# Fitting a minibinder to a Brevibacterium protein-tyrosine-phosphatase

The surface covered by this 71-residue minibinder lay along one helix of a Brevibacterium protein-tyrosine-phosphatase, extending onto a neighboring helix and a nearby loop. It offered a mix of hydrophobic and charged side chains. All structures and binding outcomes here were computed, not measured.

Target sequence: MPDSFTVLNVCTGNLCRSPLAASVLAQRFADISEIRLHSAGTRAALGRPVPGEAREVAGFMGAIDIRTHRARQVSEEMLSGADVVLAMTREHRRVLVELNPRVVRRAFTIRELASLAALTTDEEIIRQGALPTADRVTRLRAAVEAAARRRSHRRSQDRPADDVIDPFGCDREIYALAALQLAPAIEGVAVLFQRALNLGDGR

Starting binder: MKLSKGDRKLLKIIKKALKLLKNLPGGSKDAKELFEKLPTYAEIFEKQGEDDDDDDDVDEAVEIFKKALKQ

Predicted complex (target, then binder):
Amino acid sequence: MPDSFTVLNVCTGNLCRSPLAASVLAQRFADISEIRLHSAGTRAALGRPVPGEAREVAGFMGAIDIRTHRARQVSEEMLSGADVVLAMTREHRRVLVELNPRVVRRAFTIRELASLAALTTDEEIIRQGALPTADRVTRLRAAVEAAARRRSHRRSQDRPADDVIDPFGCDREIYALAALQLAPAIEGVAVLFQRALNLGDGR
Amino acid sequence: MKLSKGDRKLLKIIKKALKLLKNLPGGSKDAKELFEKLPTYAEIFEKQGEDDDDDDDVDEAVEIFKKALKQ
Repeated sequence: MPDSFTVLNVCTGNLCRSPLAASVLAQRFADISEIRLHSAGTRAALGRPVPGEAREVAGFMGAIDIRTHRARQVSEEMLSGADVVLAMTREHRRVLVELNPRVVRRAFTIRELASLAALTTDEEIIRQGALPTADRVTRLRAAVEAAARRRSHRRSQDRPADDVIDPFGCDREIYALAALQLAPAIEGVAVLFQRALNLGDGR
Repeated sequence: MKLSKGDRKLLKIIKKALKLLKNLPGGSKDAKELFEKLPTYAEIFEKQGEDDDDDDDVDEAVEIFKKALKQ
């Protein structure tokens, strides 16, 4: 099978936060066939589509084709197949690591990874294996590993900043808050991946 | 539910912006502009978010939003 870089986004119901993040990232990297974006829930509303409020937010964020999404339950196998796991909250990350401890080093909250990415230099990504001759998947894995090594350097004063609020069943202001927590985090993660891809370009 | 300092500022901005939209003729239509413009205001606000003067920053962001709505 061709090598791929799999990103698994996880929230509770797999209705709002994780499908949105997966779809925005998938749109950003639509031309990079090695990147596969998925989402799942820790207690999924199995088979249900993204609700209207979340679809509206997805439209503003450029996730055009979220209408085909159907909620699905995270499994140990999905976690094993992921190169990086993006949980929407610290509690989600804890549950996922308990389900499959092999993901402990490559599971983050999405806001956590974005903050680690901001601390991570291109030299550190290269040091982890993003050489000019390396393929895209190797470079992407190197970026995740470089960011993971920055965990010890991050300030820990504001740990609630690692969580994306659950908007399900809430007023529009909570949906707006969730979107504004997610958008910069998605952008930070996207920039990290793009940096890894560009390092191999040689130009 | 515990929110970070930055997220509390964001929620204050969102609440004030939604109240402004509610008071405008055709206000539900303007909600799309709110979502489209909030990331810009939040980004500006986060650059200044280490200060303890949260209410002044919130009021400034809301005034910028008010001006954008008149466009």

Initially, the binder's first helix laid Leu10, Leu11, Ile14 and Leu18 along the target stretch from Glu173 to Leu180, while Asp7 formed a salt bridge with target Arg111 and a hydrogen bond to target Gln181. From the second helix, Lys32 and Phe35 met target Phe60. Each candidate was built from, and compared with, the best design at that point, called the parent sequence.

## 1. L18F+P39K

The predicted effect of L18F+P39K on binding was a large improvement. In the first helix, Leu18 had reached only target Glu173, whereas the broader Phe18 also covered target Arg172 and Ala176. In the second, Lys39 met target Leu180 and Ala183, where proline had made no lasting contact. Removing proline may also have steadied that helix, though the contributions could not be separated. Both substitutions were kept.

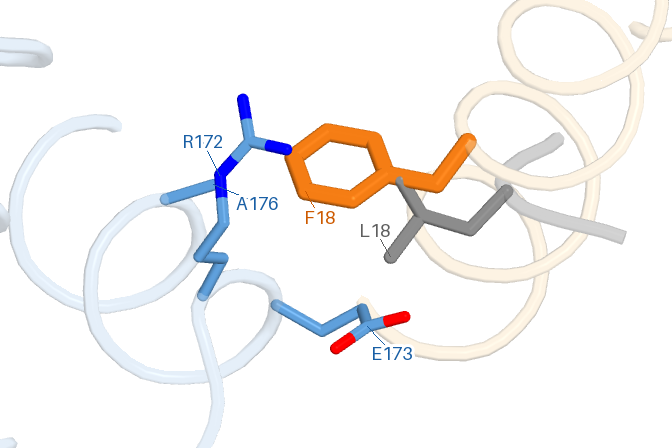
L18F beside target Arg172, Glu173 and Ala176, with the old side chain gray, the new one orange and target residues blue. Each close-up shows one of several predicted models, with close polar atoms joined by dashes; the text goes by what most predictions agree on, which may be fewer bonds.

## 2. L11F+K32P+F35W

With L11F+K32P+F35W, predicted association was on par with the parent sequence. Phe11 added target Glu173 to its neighbors, and Trp35 kept the old ring's contacts while hydrogen bonding to the backbone of target Phe60. Pro32, however, only grazed that residue, which Lys32 had rested against. Gains and losses may have cancelled, and nothing was carried forward.

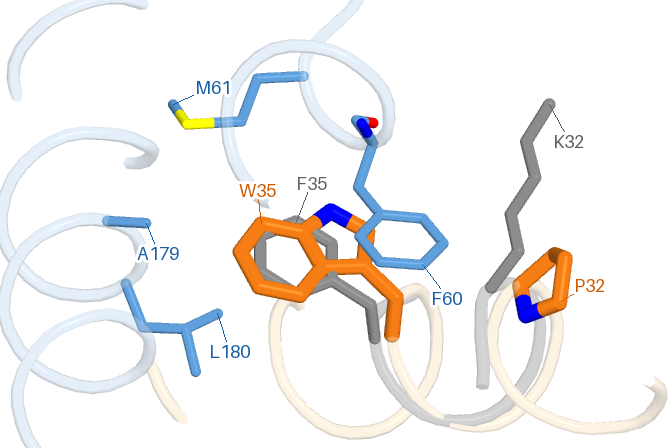
F35W and K32P near target Phe60, Met61, Ala179 and Leu180.

## 3. D7N+I14V+F35M

With D7N+I14V+F35M made, recognition was expected to deteriorate sharply. The binder could not be placed reliably, so its new contacts were unknown. Asn7 lacked the charge that had paired with target Arg111, Val14 shortened a side chain facing the target helix, and Met35 removed the ring beside target Phe60. Any of these could have contributed, and all were dropped.

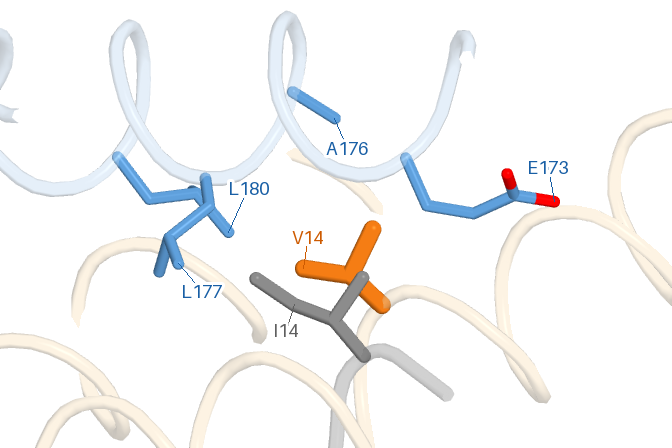
I14V with target Glu173, Ala176, Leu177 and Leu180.

## 4. A31H+A42Y

A31H+A42Y reduced modelled target engagement. Both enlarged small residues in the second helix. His31 reached target Phe60 and Arg172, but Tyr42 scarcely met target Leu180, against which alanine had fitted. The salt bridge from binder Glu46 to target Arg111 also disappeared, suggesting that the added bulk shifted the binder. The parent sequence stayed.

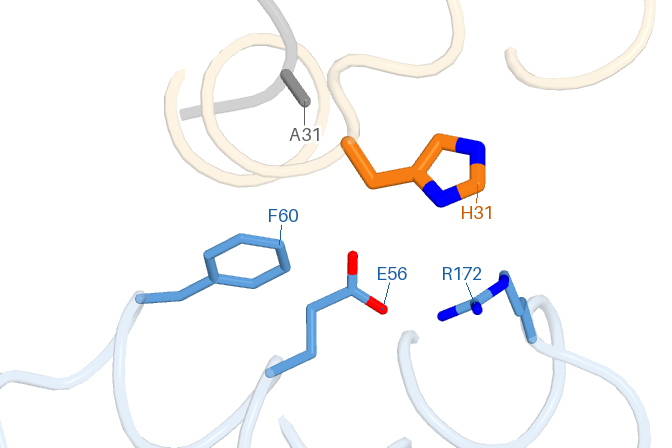
A31H near target Glu56, Phe60 and Arg172.

## 5. M1I+L3M+A31Q

By prediction, M1I+L3M+A31Q probably impaired recognition. In the binder's opening loop, Ile1 still touched target Ile165, but Met3 only skimmed target Leu177, the partner of Leu3. Gln31 made fuller contact with target Phe60 than alanine had, while binder Glu46 again lost its salt bridge. Flexible methionine may have seated the loop less well, and the candidate was set aside.

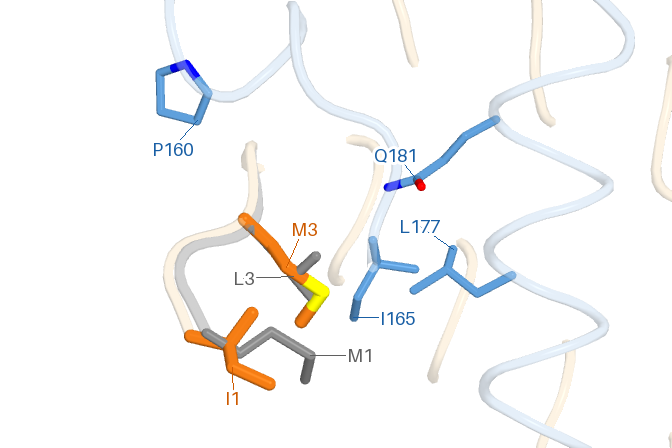
L3M and M1I with target Pro160, Ile165, Leu177 and Gln181.

## 6. F35G+E46S

The computed effect of F35G+E46S was a reduction in binding. Phe35 had lain among target Phe60, Met61, Ala179 and Leu180, bridging two helices, and glycine left only a faint touch on Phe60. Ser46 gave up the salt bridge to target Arg111. Lost hydrophobic burial, a floppier helix or the missing charge could each have mattered. Neither substitution was kept.

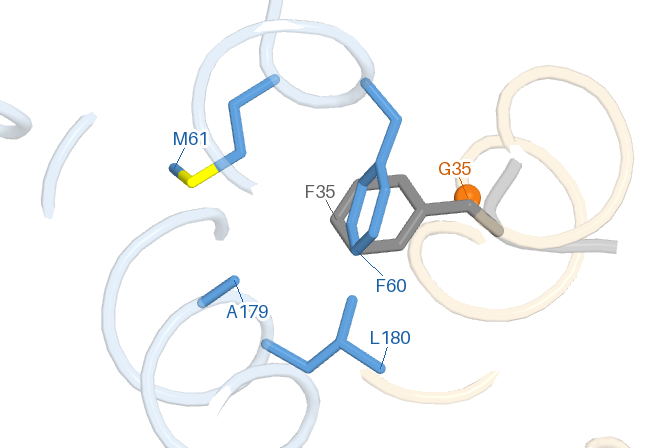
F35G among target Phe60, Met61, Ala179 and Leu180.

## 7. A31L+F35W+E43F

For A31L+F35W+E43F, predicted association was strongly favored over the parent sequence. Leu31 settled against target Phe60, which alanine had only brushed, and Trp35 occupied the site between target Phe60, Ala179 and Leu180. Glu43 had touched only target Pro184, but Phe43 also covered target Ala183 and Glu187. A ring plausibly suited that alanine and proline surface while removing a negative charge near the target glutamate. All three substitutions were carried forward, with the credit shared.

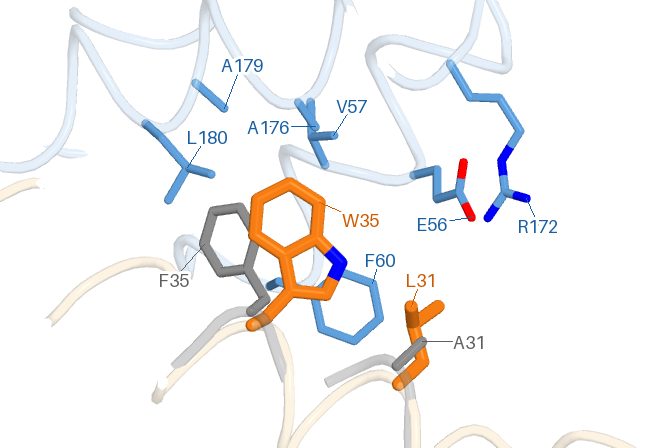
F35W and A31L near target Val57, Phe60, Ala179 and Leu180.

## 8. K32P+L34A+W35M

Once K32P+L34A+W35M was introduced, predicted recognition deteriorated greatly. Met35 still reached target Phe60 and Leu180, trading target Ala179 for Ala176, but Pro32 hardly met Phe60 and binder Leu31 lost it altogether. Position 34 had no stable target contact either way, so any cost there probably involved the binder's own fold. Proline within a helix and the missing ring were also suspects. The candidate was discarded.

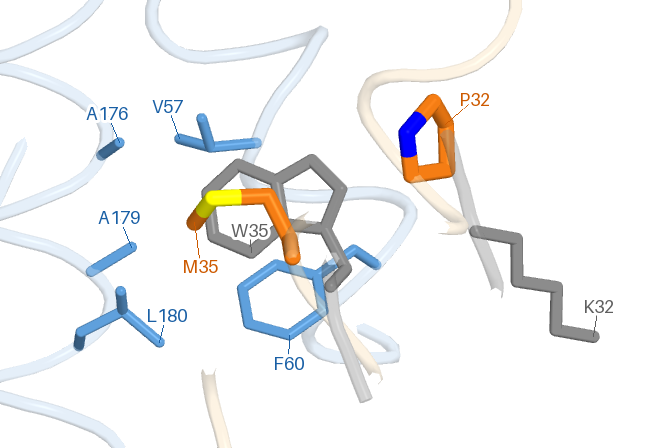
W35M and K32P beside target Phe60, Ala176, Ala179 and Leu180.

## 9. K15N+F18Y+W35L

K15N+F18Y+W35L left modelled engagement far below that of the parent sequence. Asn15 largely withdrew from target Glu173, removing a complementary charge, while Tyr18 kept the old ring's partners. Leu35 touched target Val57 and Ala176 as well as the earlier neighbors, yet binder Lys39 and Ala42 both lost target Leu180. The second helix may have resettled around the smaller side chain. Nothing was retained.

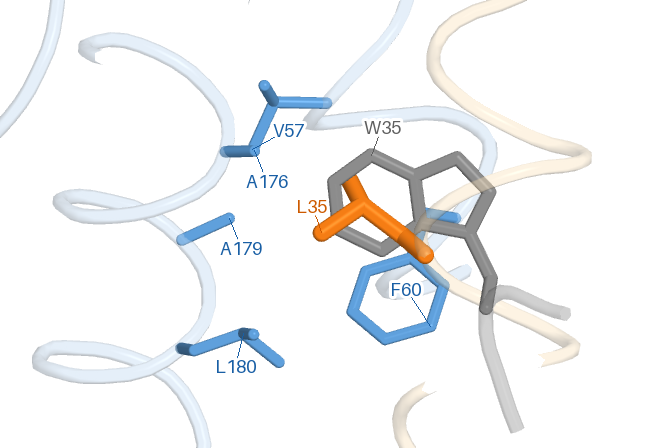
W35L among target Val57, Phe60, Ala176, Ala179 and Leu180.

## 10. L11F+D30R+D51E

According to the model, L11F+D30R+D51E probably enhanced recognition. Phe11 retained leucine's contacts with target Ile174 and Leu177 and extended to target Glu173, which binder Lys15 released. Binder Ser28 gained a backbone hydrogen bond to target Arg172. Positions 30 and 51 made no lasting target contact before or after. The larger ring was the most visible explanation, but L11F had also appeared in a neutral candidate, so indirect effects of the others remained possible. All three were adopted.

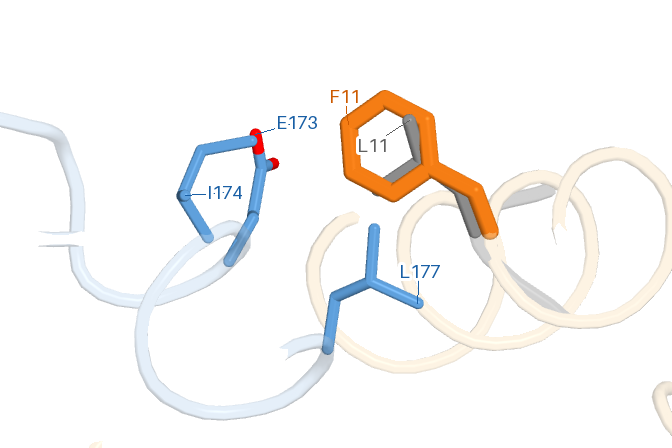
L11F beside target Glu173, Ile174 and Leu177.

## 11. L10V+L38V+A42V

The predicted effect of L10V+L38V+A42V was a large reduction in binding. Each valine kept its predecessor's partners, including target Leu180, so those contacts did not explain the drop. Elsewhere, binder Trp35 lost contact with target Val57 and Ala176, and Ser28 lost its hydrogen bond. Valine is beta-branched and a poorer helix former, so three together may have disturbed the fit. They were not kept.

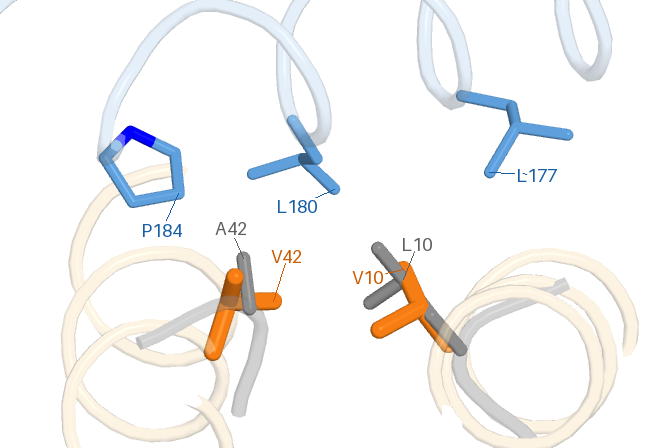
L10V and A42V with target Leu177, Leu180 and Pro184.

## 12. S28E+K32E+W35F

For S28E+K32E+W35F, computed association matched the parent sequence, which stayed in place. Glu28 preserved the backbone hydrogen bond to target Arg172, and Glu32 still leaned on target Phe60 despite the reversed charge. Phe35 covered less than tryptophan but held target Phe60, Met61 and Leu180, suggesting that either ring could serve here.

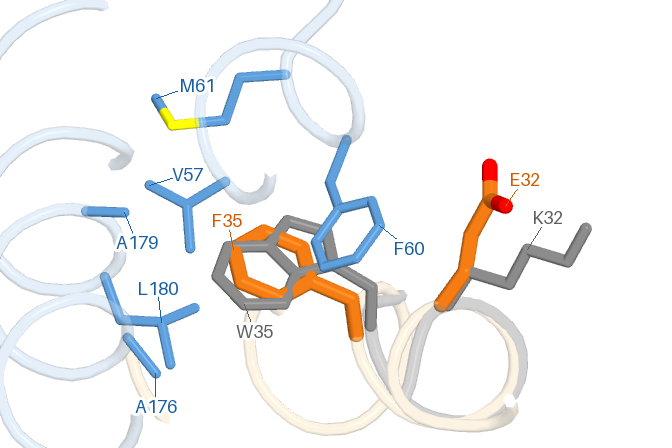
W35F and K32E near target Val57, Phe60, Met61 and Leu180.

## 13. I14V+E46A

With I14V+E46A, recognition was expected to continue about unaltered. Val14 kept target Glu173 but no longer reached target Ala176, Leu177 or Leu180. Ala46 stayed against target Pro184 without the salt bridge to target Arg111. Those interactions thus appeared dispensable in this background, which hinted that position 35 had mattered more in candidates 3 and 6. The parent sequence was retained.

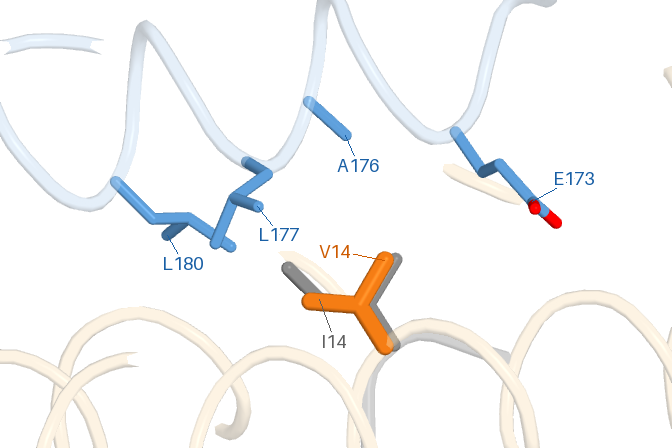
I14V beside target Glu173, Ala176, Leu177 and Leu180.

## 14. M1Q+F11Y+W35M

M1Q+F11Y+W35M lowered predicted engagement. Gln1 gave up target Asp163 and Val164 but hydrogen bonded to the backbone of target Asp166, and Tyr11 kept phenylalanine's partners. Met35 lost target Val57, Met61 and Ala179, and the hydrogen bond from binder Ser28 vanished. A flexible chain seemed again a poor replacement for a broad ring, although it was not tested alone. The candidate was dropped.

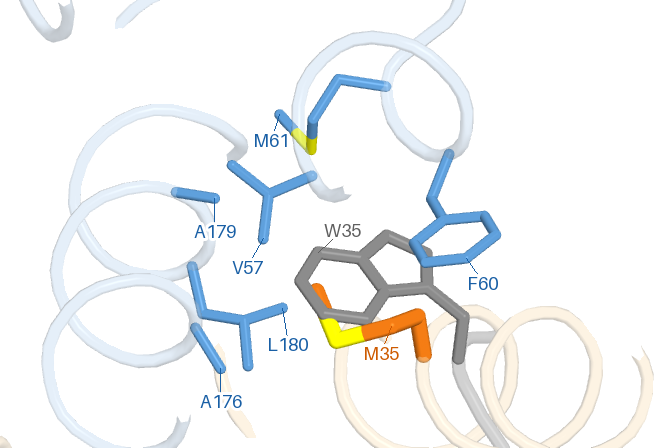
W35M among target Val57, Phe60, Met61, Ala179 and Leu180.

## 15. I13L+S28E

In the prediction, I13L+S28E probably left recognition intact. Neither isoleucine nor leucine at position 13 engaged the target steadily. Glu28 lost the backbone hydrogen bond to target Arg172 this time, while binder Lys39 picked up target Ala183. That bond therefore seemed unlikely to explain the other setbacks by itself. The parent sequence stood.

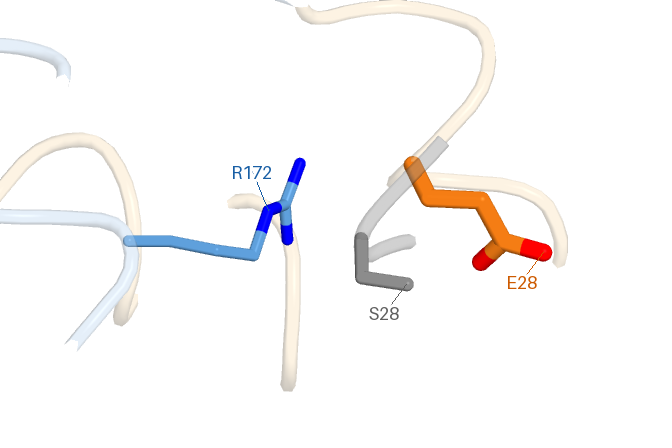
S28E near target Arg172.

## 16. I14V+K32P

The modelled effect of I14V+K32P on binding was neutral. Val14 again retreated to target Glu173 alone, and Pro32 maintained lysine's contact with target Phe60. Proline was perhaps tolerated because it sat early in the second helix, which pointed toward L34A or W35M as the trouble in candidate 8. Neither substitution was adopted.

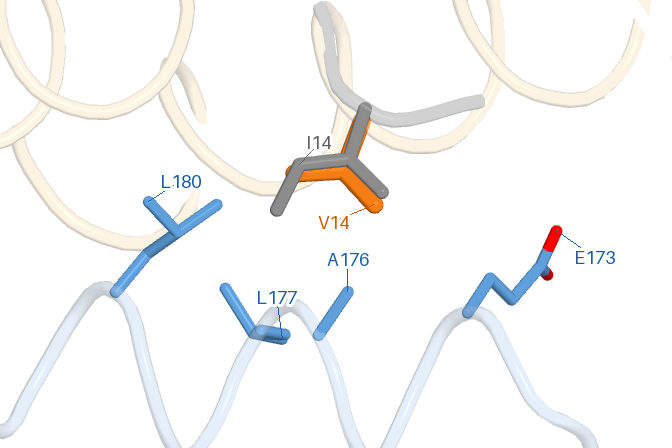
I14V facing target Glu173, Ala176, Leu177 and Leu180.

## 17. W35F+F43E+E51D

With W35F+F43E+E51D, predicted association was disfavored relative to the parent sequence. Phe35 lost target Val57 and Ala176, and loop position 51 remained without a steady partner. Glu43 abandoned target Ala183 and Glu187 and only brushed target Pro184. Because W35F had been tolerated in candidate 12, exchanging the ring at 43 for an acid was the likeliest cause. These reversions were discarded.

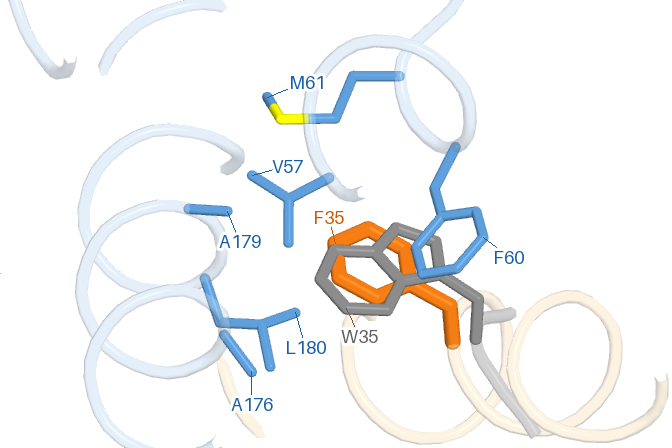
W35F with target Val57, Phe60, Met61, Ala176 and Leu180.

## 18. L10F+F43Y

After L10F+F43Y, computed recognition deteriorated markedly. Phe10 held target Leu180 but lost target Leu177, while Tyr43 kept the same partners as phenylalanine. Binder Trp35 gained a hydrogen bond to the backbone of target Phe60, and Ser28 lost its own to target Arg172. Crowding at position 10 or a poorly accommodated hydroxyl at 43 was plausible, but the contacts did not settle which. Neither was kept.

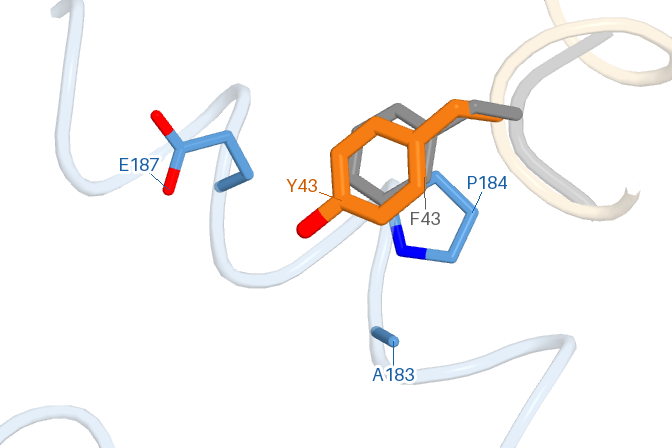
F43Y beside target Ala183, Pro184 and Glu187.

## What this target wanted from a binder

Candidate 10 was the best overall, with predicted binding far better than the start. It carried L11F+L18F+D30R+A31L+F35W+P39K+E43F+D51E.

Final binder: MKLSKGDRKLFKIIKKAFKLLKNLPGGSKRLKELWEKLKTYAFIFEKQGEEDDDDDDVDEAVEIFKKALKQ

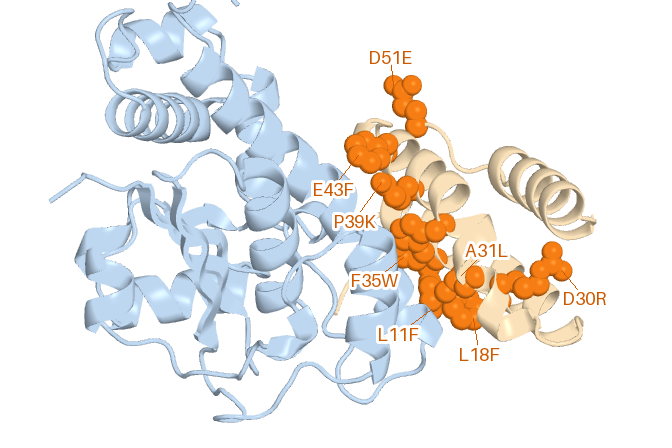
The final complex, with the target pale blue, the binder pale orange and side chains that differ from the start as orange spheres.

The predictions favored aromatic side chains spread along both binder helices: Phe11 and Phe18 over the target stretch from Arg172 to Leu177, tryptophan or phenylalanine at 35 between target Phe60 and Leu180, and Phe43 over target Ala183 and Pro184. The favored arrangement also placed binder Leu10, Leu38, Lys39 and a small Ala42 around target Leu180, Leu31 against target Phe60, and acidic Asp7 beside target Arg111. Binder positions 13, 14, 28, 32 and 46 tolerated some change.

Disfavored candidates included those with glycine, leucine or methionine at 35, glutamate or tyrosine at 43, a bulky ring at 10 or 42, or valines clustered around target Leu180. Since substitutions always came in groups, these preferences remained inferences, with the most consistent support for keeping an aromatic ring at binder position 35.